Side-chain swaps in a minibinder against a Eubacteriales acyltransferase

Target acyltransferase, possibly a single domain of it: MTFEGKAKIGSACRIICNSNGNIIFGDGVNITGRTSVISDNKISIGAKSLISWDCLLMDTDFHKVVDKNESVNERKNIVLDEHVWIGCRATILGGTQIPENSVVAAGSVLTKAFSEKGLLLGANNKVLKTDIFWKM

Starting binder, 63 residues: MRLILEIDVAPGDFVVIEKRKEGDKTVLRVYRNDSDEPDEVVLDPDGRPVRLTSSGAVRIREE

The predicted pose of the binder on its target:
Amino acid sequence: MTFEGKAKIGSACRIICNSNGNIIFGDGVNITGRTSVISDNKISIGAKSLISWDCLLMDTDFHKVVDKNESVNERKNIVLDEHVWIGCRATILGGTQIPENSVVAAGSVLTKAFSEKGLLLGANNKVLKTDIFWKM
Amino acid sequence: MRLILEIDVAPGDFVVIEKRKEGDKTVLRVYRNDSDEPDEVVLDPDGRPVRLTSSGAVRIREE
């Protein structure tokens, strides 16, 4: 795991880096508390991002989902760009990319990559607003 | 083997963690709240603790 600057991490957080995992904390990242970051591939948290209470960032399911021919769940990254705000109780799963200045609504479950900056994202990968900005 | 870091401070408290290179070793500096005197955890080249001594604010274990 890598710290690109200083990361502020609150009480009861757990950071788990499995044998194939890597976690990168950008400078000025703030994880408020009771949040788990669990990697078996790659989780990148961009600079100045804020992760609220009771979140889960997990880039692996730990077990294969198998159909008739081969596994259907593959390893994927989690990427939070710079200045991303993750609302409390959010679940960020593998394949998720959240663009700069975006906000994830509390209680959301995200699995998709987004490319446009300044999104308000809701549950089930829903885009609630565009062209937003948030302040600490 | 997996590396597990647990932030073991009272509710409302926090740590600030930074990584530094010191020769051939990597060191995590762990600051409690607004302290400017960090605890230090020495890591080997693979990112594992060289000693079992963790910071009092951060518990580190392998499984």
């Amino acid at each position: 795991m890598t710290f690109e600057g200083k990361a502020k991490i609150g009480s009861a957080c757990r950071i788990i880096c499995n044998s194939n995992g890597n976690i990168i904390f950008g400078d000025g990242v703030n994880i408020t508390g009771r949040t788990s970051v669990i990697s078996d591939n790659k989780i990148s948290i961009g600079a100045k991002s804020l992760i609220s209470w009771d979140c889960l960032l997990m880039d692996t399911d730990f077990h294969k989902v198998v159909d008739k021919n081969e596994s259907v769940n593959e390893r994927k990254n989690i990427v939070l760009d710079e200045h991303v705000w993750i609302g409390c109780r959010a679940t960020i799963l593998g394949g998720t990319q959240i663009p700069e200045n975006s906000v994830v609504a509390a209680g959301s479950v995200l699995t998709k990559a987004f490319s446009e900056k300044g999104l308000l994202l809701g549950a089930n990968n829903k885009v609630l607003k565009t062209d937003i900005f948030w302040k600490m | 083997m997996r590396l597990i870091l647990e932030i073991d401070v009272a509710p409302g408290d926090f740590v600030v963690i930074e990584k530094r290179k010191e020769g051939d070793k990597t060191v995590l500096r762990v600051y409690r709240n607004d302290s400017d005197e960090p605890d230090e955890v020495v890591l080997d080249p693979d990112g594992r603790p060289v000693r079992l001594t963790s910071s009092g604010a951060v518990r580190i274990r392998e499984e």

The site ran from Met1 to Ser19 of the target and was mostly strand. The binder's first strand made backbone hydrogen bonds with target Ala12, Cys13, Ile15 and Cys17, and its second with target Ala7 and Ile9. Every structure and outcome here was computed, and none was checked by experiment. A script chose the swaps, making each candidate from the incumbent, the best design so far. Swapped residues are always the binder's.

The first candidate changed leucine 5 to methionine and phenylalanine 14 to tyrosine. Leu5, in the first strand, had packed on target Met1 and Ile15, and Phe14, in the second, on target Lys8. The swaps made the binder bind better in the prediction, and both were kept. The new residues had the same partners, while binder Met1 gained a hydrogen bond to target Ser19. Flexible methionine and a ring with a polar tip plausibly suited these spots, but neither could be credited alone.

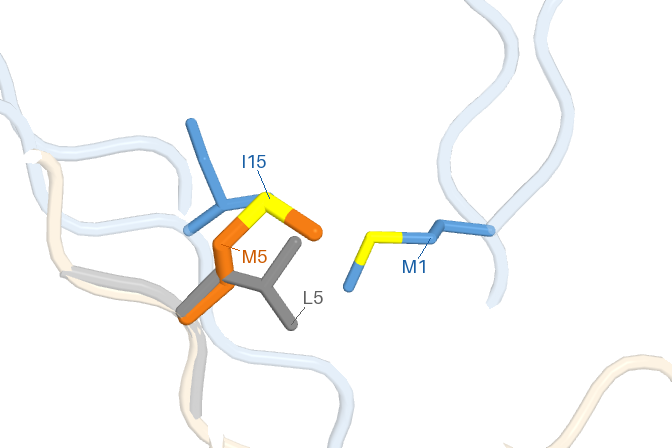
Leucine 5 to methionine beside target Met1 and Ile15, with the old side chain gray, the new one orange and target residues blue. Dashes in these pictures mark polar contacts in a single prediction; some don't hold up in repeat predictions, and the text doesn't count them.

Next came isoleucine 17 to aspartate and lysine 19 to glutamate, both in the second strand. Ile17 had packed on target Phe3 and bonded to the Ala7 backbone, while Lys19 had grazed target Thr2, Phe3 and Gly5. Carrying these, the binder was predicted to be far weaker than the incumbent. No reliable pose emerged. Putting carboxylates beside a hydrophobic ring was a likely cause.

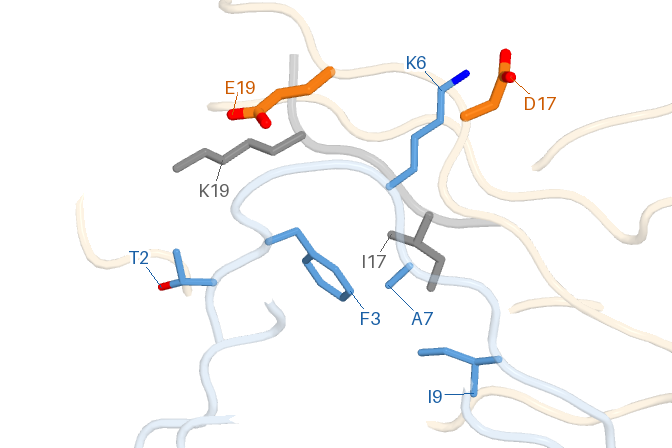
Isoleucine 17 to aspartate and lysine 19 to glutamate, overlaid on the earlier pose near target Phe3, Ala7 and Ile9.

Valine 15 to leucine was paired with leucine 28 to methionine. Val15 had both packed on and hydrogen-bonded with target Ile9, and Leu28, in the third strand, had rested on target Phe3. The binder ended up with much worse predicted binding. Leu15 kept only the backbone bond, Met28 hardly reached Phe3, and the bond to target Ser19 went. Shape seemed to matter, since both replacements were still hydrophobic.

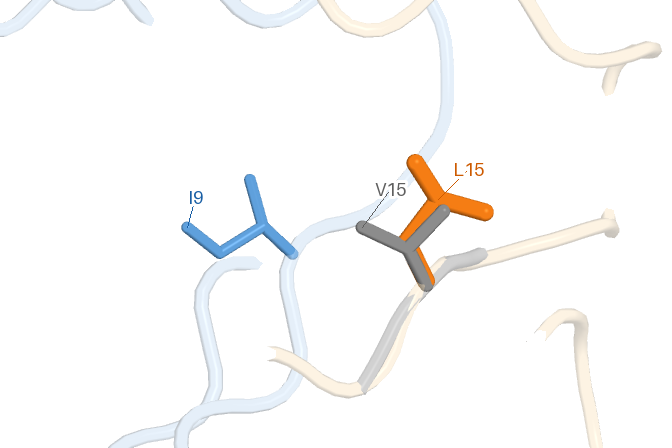
Valine 15 to leucine beside target Ile9.

Glutamate 18 to tyrosine replaced a second-strand residue that lay against target Lys6. This improved predicted binding and went into the incumbent. Tyr18 also lay on Lys6, but the pose shifted: binder Glu6 and Ile7 picked up target Ile16, Met1 and Ile15, while the binder's first three residues let go of target Cys17 to Ser19. The ring may have covered lysine's hydrocarbon stem better, though the shift blurred the explanation.

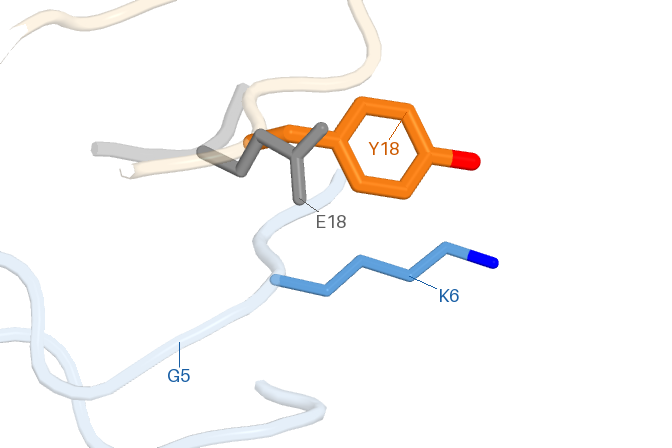
Glutamate 18 to tyrosine near target Gly5 and Lys6.

Lysine 19 to glutamine followed, with Lys19 now packing on target Phe3, Glu4 and Gly5. With this swap, the binder was expected to be weaker than the incumbent. Gln19 packed on Phe3 and hydrogen-bonded to its backbone but left Glu4 and Gly5, and the first strand's contacts reverted. The new bond apparently did not repay the lost packing.

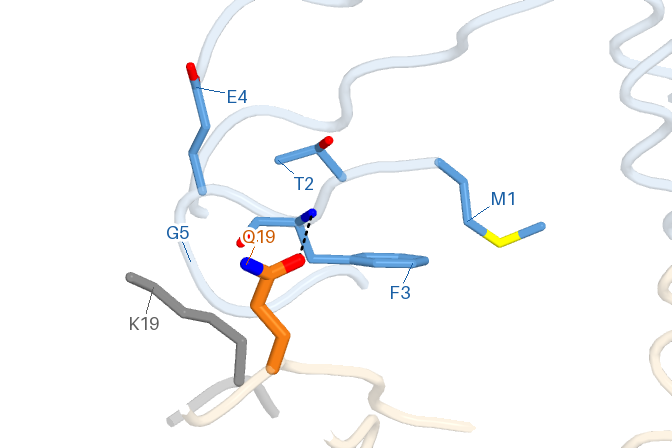
Lysine 19 to glutamine beside target Phe3, Glu4 and Gly5.

Another candidate combined valine 16 to glutamate with tyrosine 18 to glutamate. Val16 had sat against target Lys6 and Lys8, and Tyr18 against Lys6. As for this pair, modelled binding ended up far worse. Both glutamates still touched the lysines, without forming salt bridges, and the pose shifted. Opposite charge was evidently not enough, and losing valine's preference for strands may have hurt.

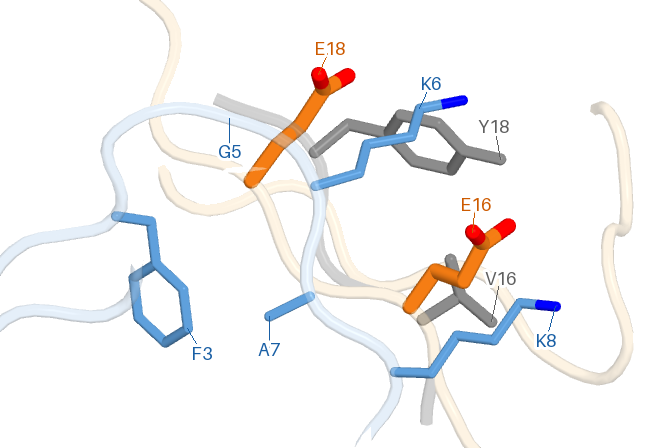
Valine 16 to glutamate and tyrosine 18 to glutamate near target Lys6 and Lys8.

Methionine 1 to serine came with lysine 19 to proline. Binder Met1 had no consistent contact, and Lys19 still lay on target Phe3, Glu4 and Gly5. The swaps made the binder bind better in the model, and both were carried forward. Ser1 brushed target Asn18 and Ser19, while Pro19 packed on Phe3 and Gly5. Unlike glutamine, proline kept the Gly5 contact, and it may have stiffened the backbone, but its effect was not separated from serine's.

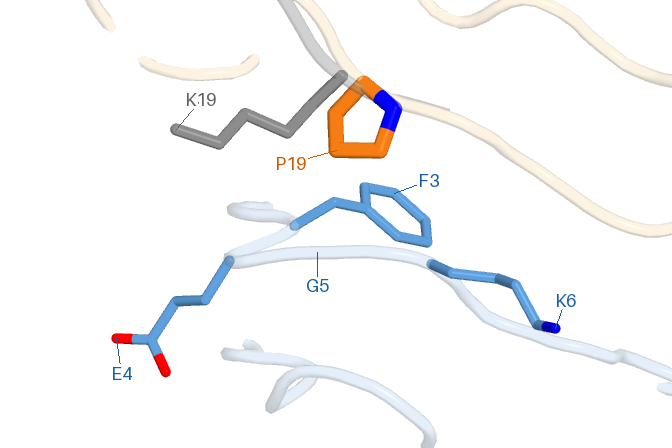
Lysine 19 to proline beside target Phe3, Glu4, Gly5 and Lys6.

Methionine 5 to leucine was then tried with tyrosine 18 to glutamate. Met5 had packed on target Met1 and bonded to the Ile15 backbone, and Tyr18 had covered target Lys6. Carrying both reversions, the binder was predicted to be about level with the incumbent, which stayed. Leu5 added packing on Ile15, and Glu18 still touched Lys6. Neither methionine nor tyrosine seemed essential in this background.

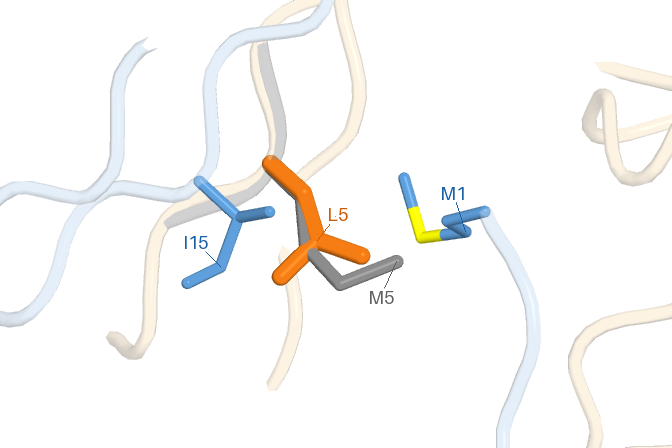
Methionine 5 to leucine beside target Met1 and Ile15.

Valine 9 to isoleucine, in a loop touching target Ser11, was also paired with tyrosine 18 to glutamate, opposite target Lys6. The binder ended up binding about as well as before in the prediction, and neither was kept. The new isoleucine packed on target Ile9, Gly10 and Ser11 and bonded to the Ala12 and Cys13 backbone, and Glu18 formed a salt bridge with Lys6. Binder Ile7 and Val15 lost their packing on target Ile9, so gains and losses may have cancelled.

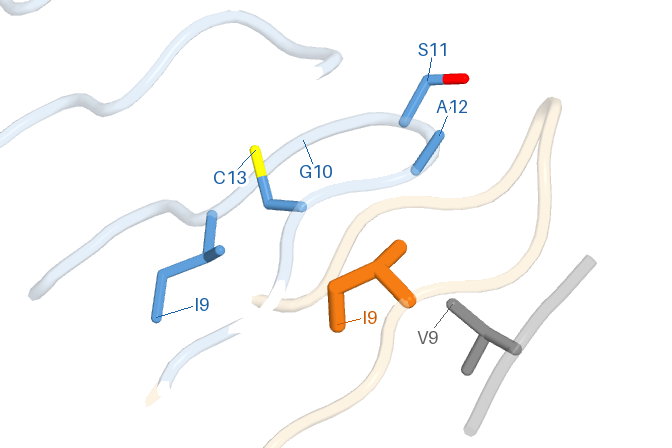
Valine 9 to isoleucine, with the old binder overlaid on the new pose, near target Ile9 to Cys13.

Methionine 5 to valine accompanied aspartate 13 to leucine. Met5 had contacted target Met1 and Ile15, and Asp13, in the loop, had bonded to the target Ser11 backbone. These made no real difference to predicted binding and were not kept. Those contacts survived, and binder Leu43 settled against target Met1. A bond between backbones presumably cared little about the side chain at 13.

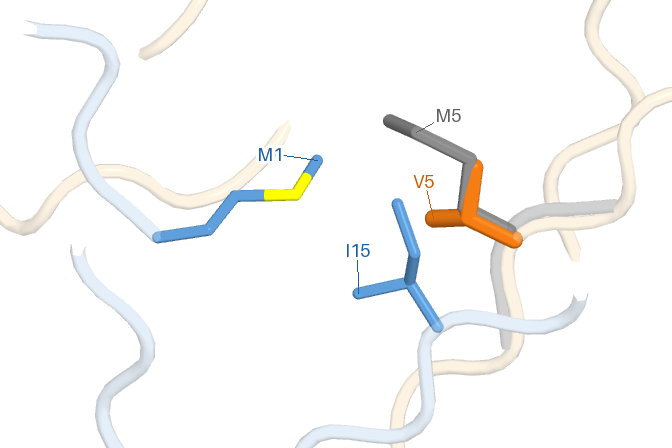
Methionine 5 to valine beside target Met1 and Ile15.

Isoleucine 4 to valine and isoleucine 17 to glutamate replaced residues that had packed on target Ile16 and Phe3, respectively. With them, the binder was expected to be far weaker than the incumbent. The model found no convincing pose. Valine was a small change, so suspicion fell on another acid beside Phe3.

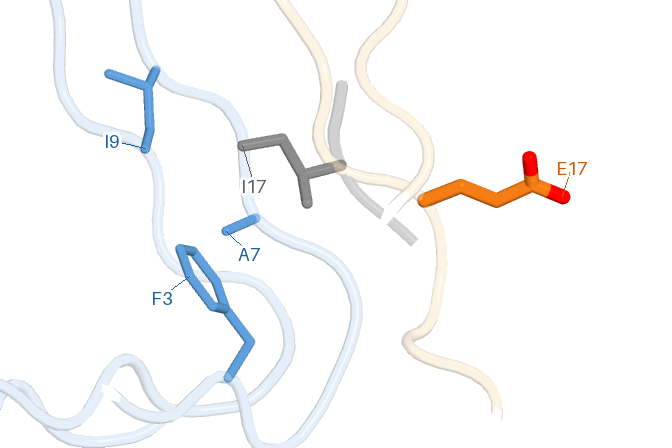
Isoleucine 17 to glutamate near target Phe3, Ala7 and Ile9.

Alanine 10 to leucine was combined with leucine 43 to phenylalanine. Ala10, in the loop, had only skimmed target Ser11, and Leu43, in the fourth strand, target Met1 and Phe3. Here computed binding ended up much worse. Leu10 bonded to the target Ala12 backbone, Phe43 only grazed target Met1, and new contacts appeared at target Asn18 and Ser19. The contacts did not explain the drop.

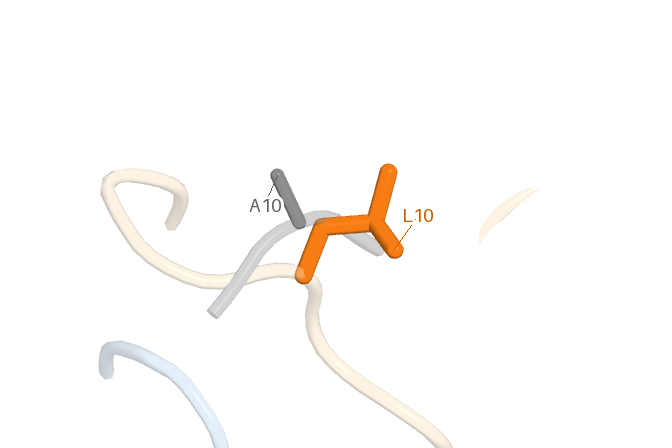
Alanine 10 to leucine, with the old binder overlaid on the new pose and no target residue near enough to draw.

Leucine 3 to isoleucine came with aspartate 13 to glutamate. Leu3 and Asp13 had made backbone bonds with target Cys17 and Ser11, respectively. The swaps made the binder bind worse in the prediction. Glu13 kept its bond, but Ile3 traded its own for packing on target Ile16, while binder Ser1 and Arg2 found new hydrogen bonds. Disturbed strand pairing may have outweighed those additions.

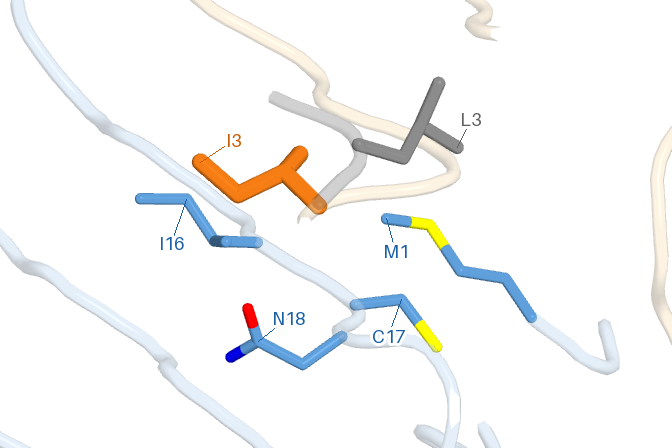
Leucine 3 to isoleucine near target Ile16, Cys17 and Asn18.

Valine 15 to phenylalanine and leucine 43 to asparagine altered a residue packed on target Ile9 and one at the fringe of target Met1 and Phe3. Carrying them, the binder was modelled as far weaker than the incumbent. Phe15, like leucine earlier, kept the backbone bond but lost the packing, suggesting that larger side chains fit poorly. Asn43 bonded to the backbone of target Met1, while binder Gly47 lost its bond there.

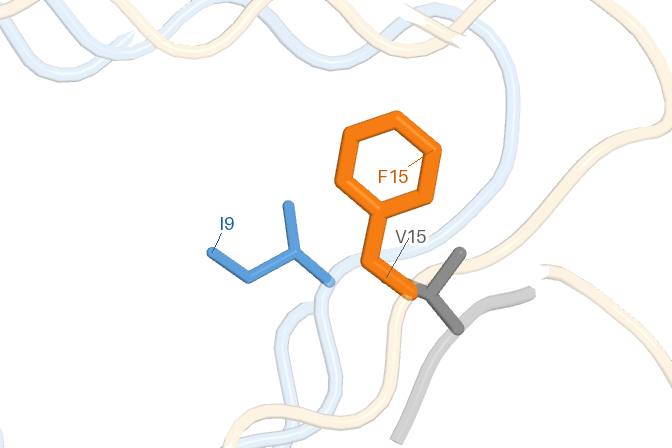
Valine 15 to phenylalanine beside target Ile9.

Isoleucine 17 to tyrosine and tyrosine 18 to glycine changed the residues lying on target Phe3 and Lys6. As for these, predicted binding ended up far worse. No dependable pose was found. Tyrosine may have been too bulky beside Phe3, and glycine could have loosened the strand.

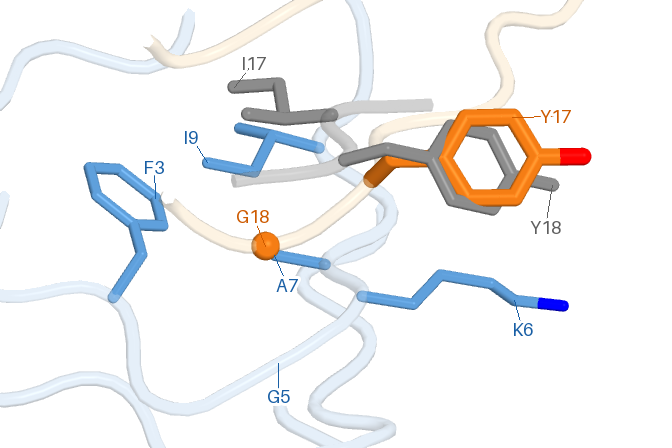
Isoleucine 17 to tyrosine and tyrosine 18 to glycine, overlaid on the earlier pose near target Phe3, Lys6 and Ala7.

Arginine 2 to leucine replaced a first-strand residue resting on target Asn18. It left predicted binding about the same, and the incumbent stayed. Leu2 made no lasting contact, so the arginine had probably contributed little.

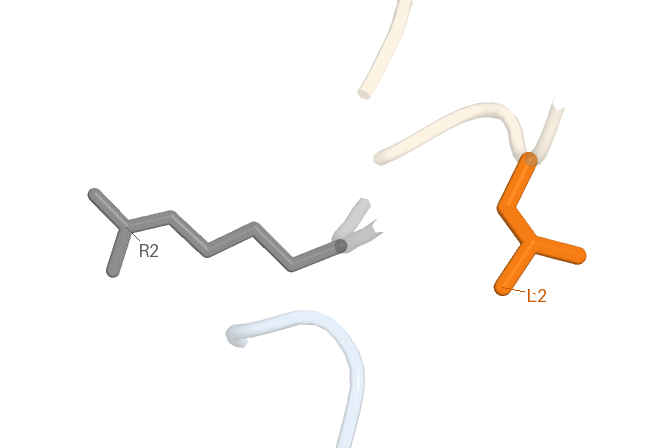
Arginine 2 to leucine, with the old binder overlaid on the new pose and no target residue near enough to draw.

The best design therefore carried Ser1, Met5, Tyr14, Tyr18 and Pro19. It was predicted to bind far better than the start, with a confidently modelled interface.

Final binder: SRLIMEIDVAPGDYVVIYPRKEGDKTVLRVYRNDSDEPDEVVLDPDGRPVRLTSSGAVRIREE

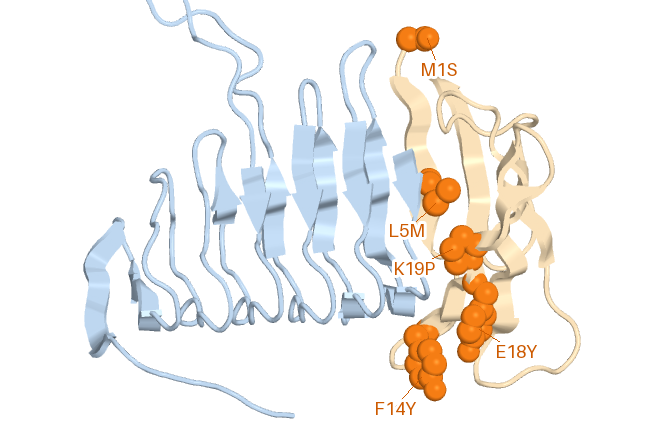
The final complex, with the target pale blue, the binder pale orange and side chains that differ from the start as orange spheres.

Overall, the predictions favored backbone pairing through binder positions 3, 5, 7, 15 and 17, backed by well-fitted hydrophobic side chains: Ile7 and Val15 on target Ile9, and Ile17 and Leu28 on target Phe3. Position 5 accepted methionine, leucine or valine. Tyr14 and Val16 suited the target's lysines, position 18 could take tyrosine or glutamate, and proline fitted at 19, while 2 and 13 looked tolerant. The things to avoid, mostly inferred from paired swaps, were acids or tyrosine at 17, larger residues at 15, glutamate at 16, glutamine at 19 and extra bulk at 10 and 43 together.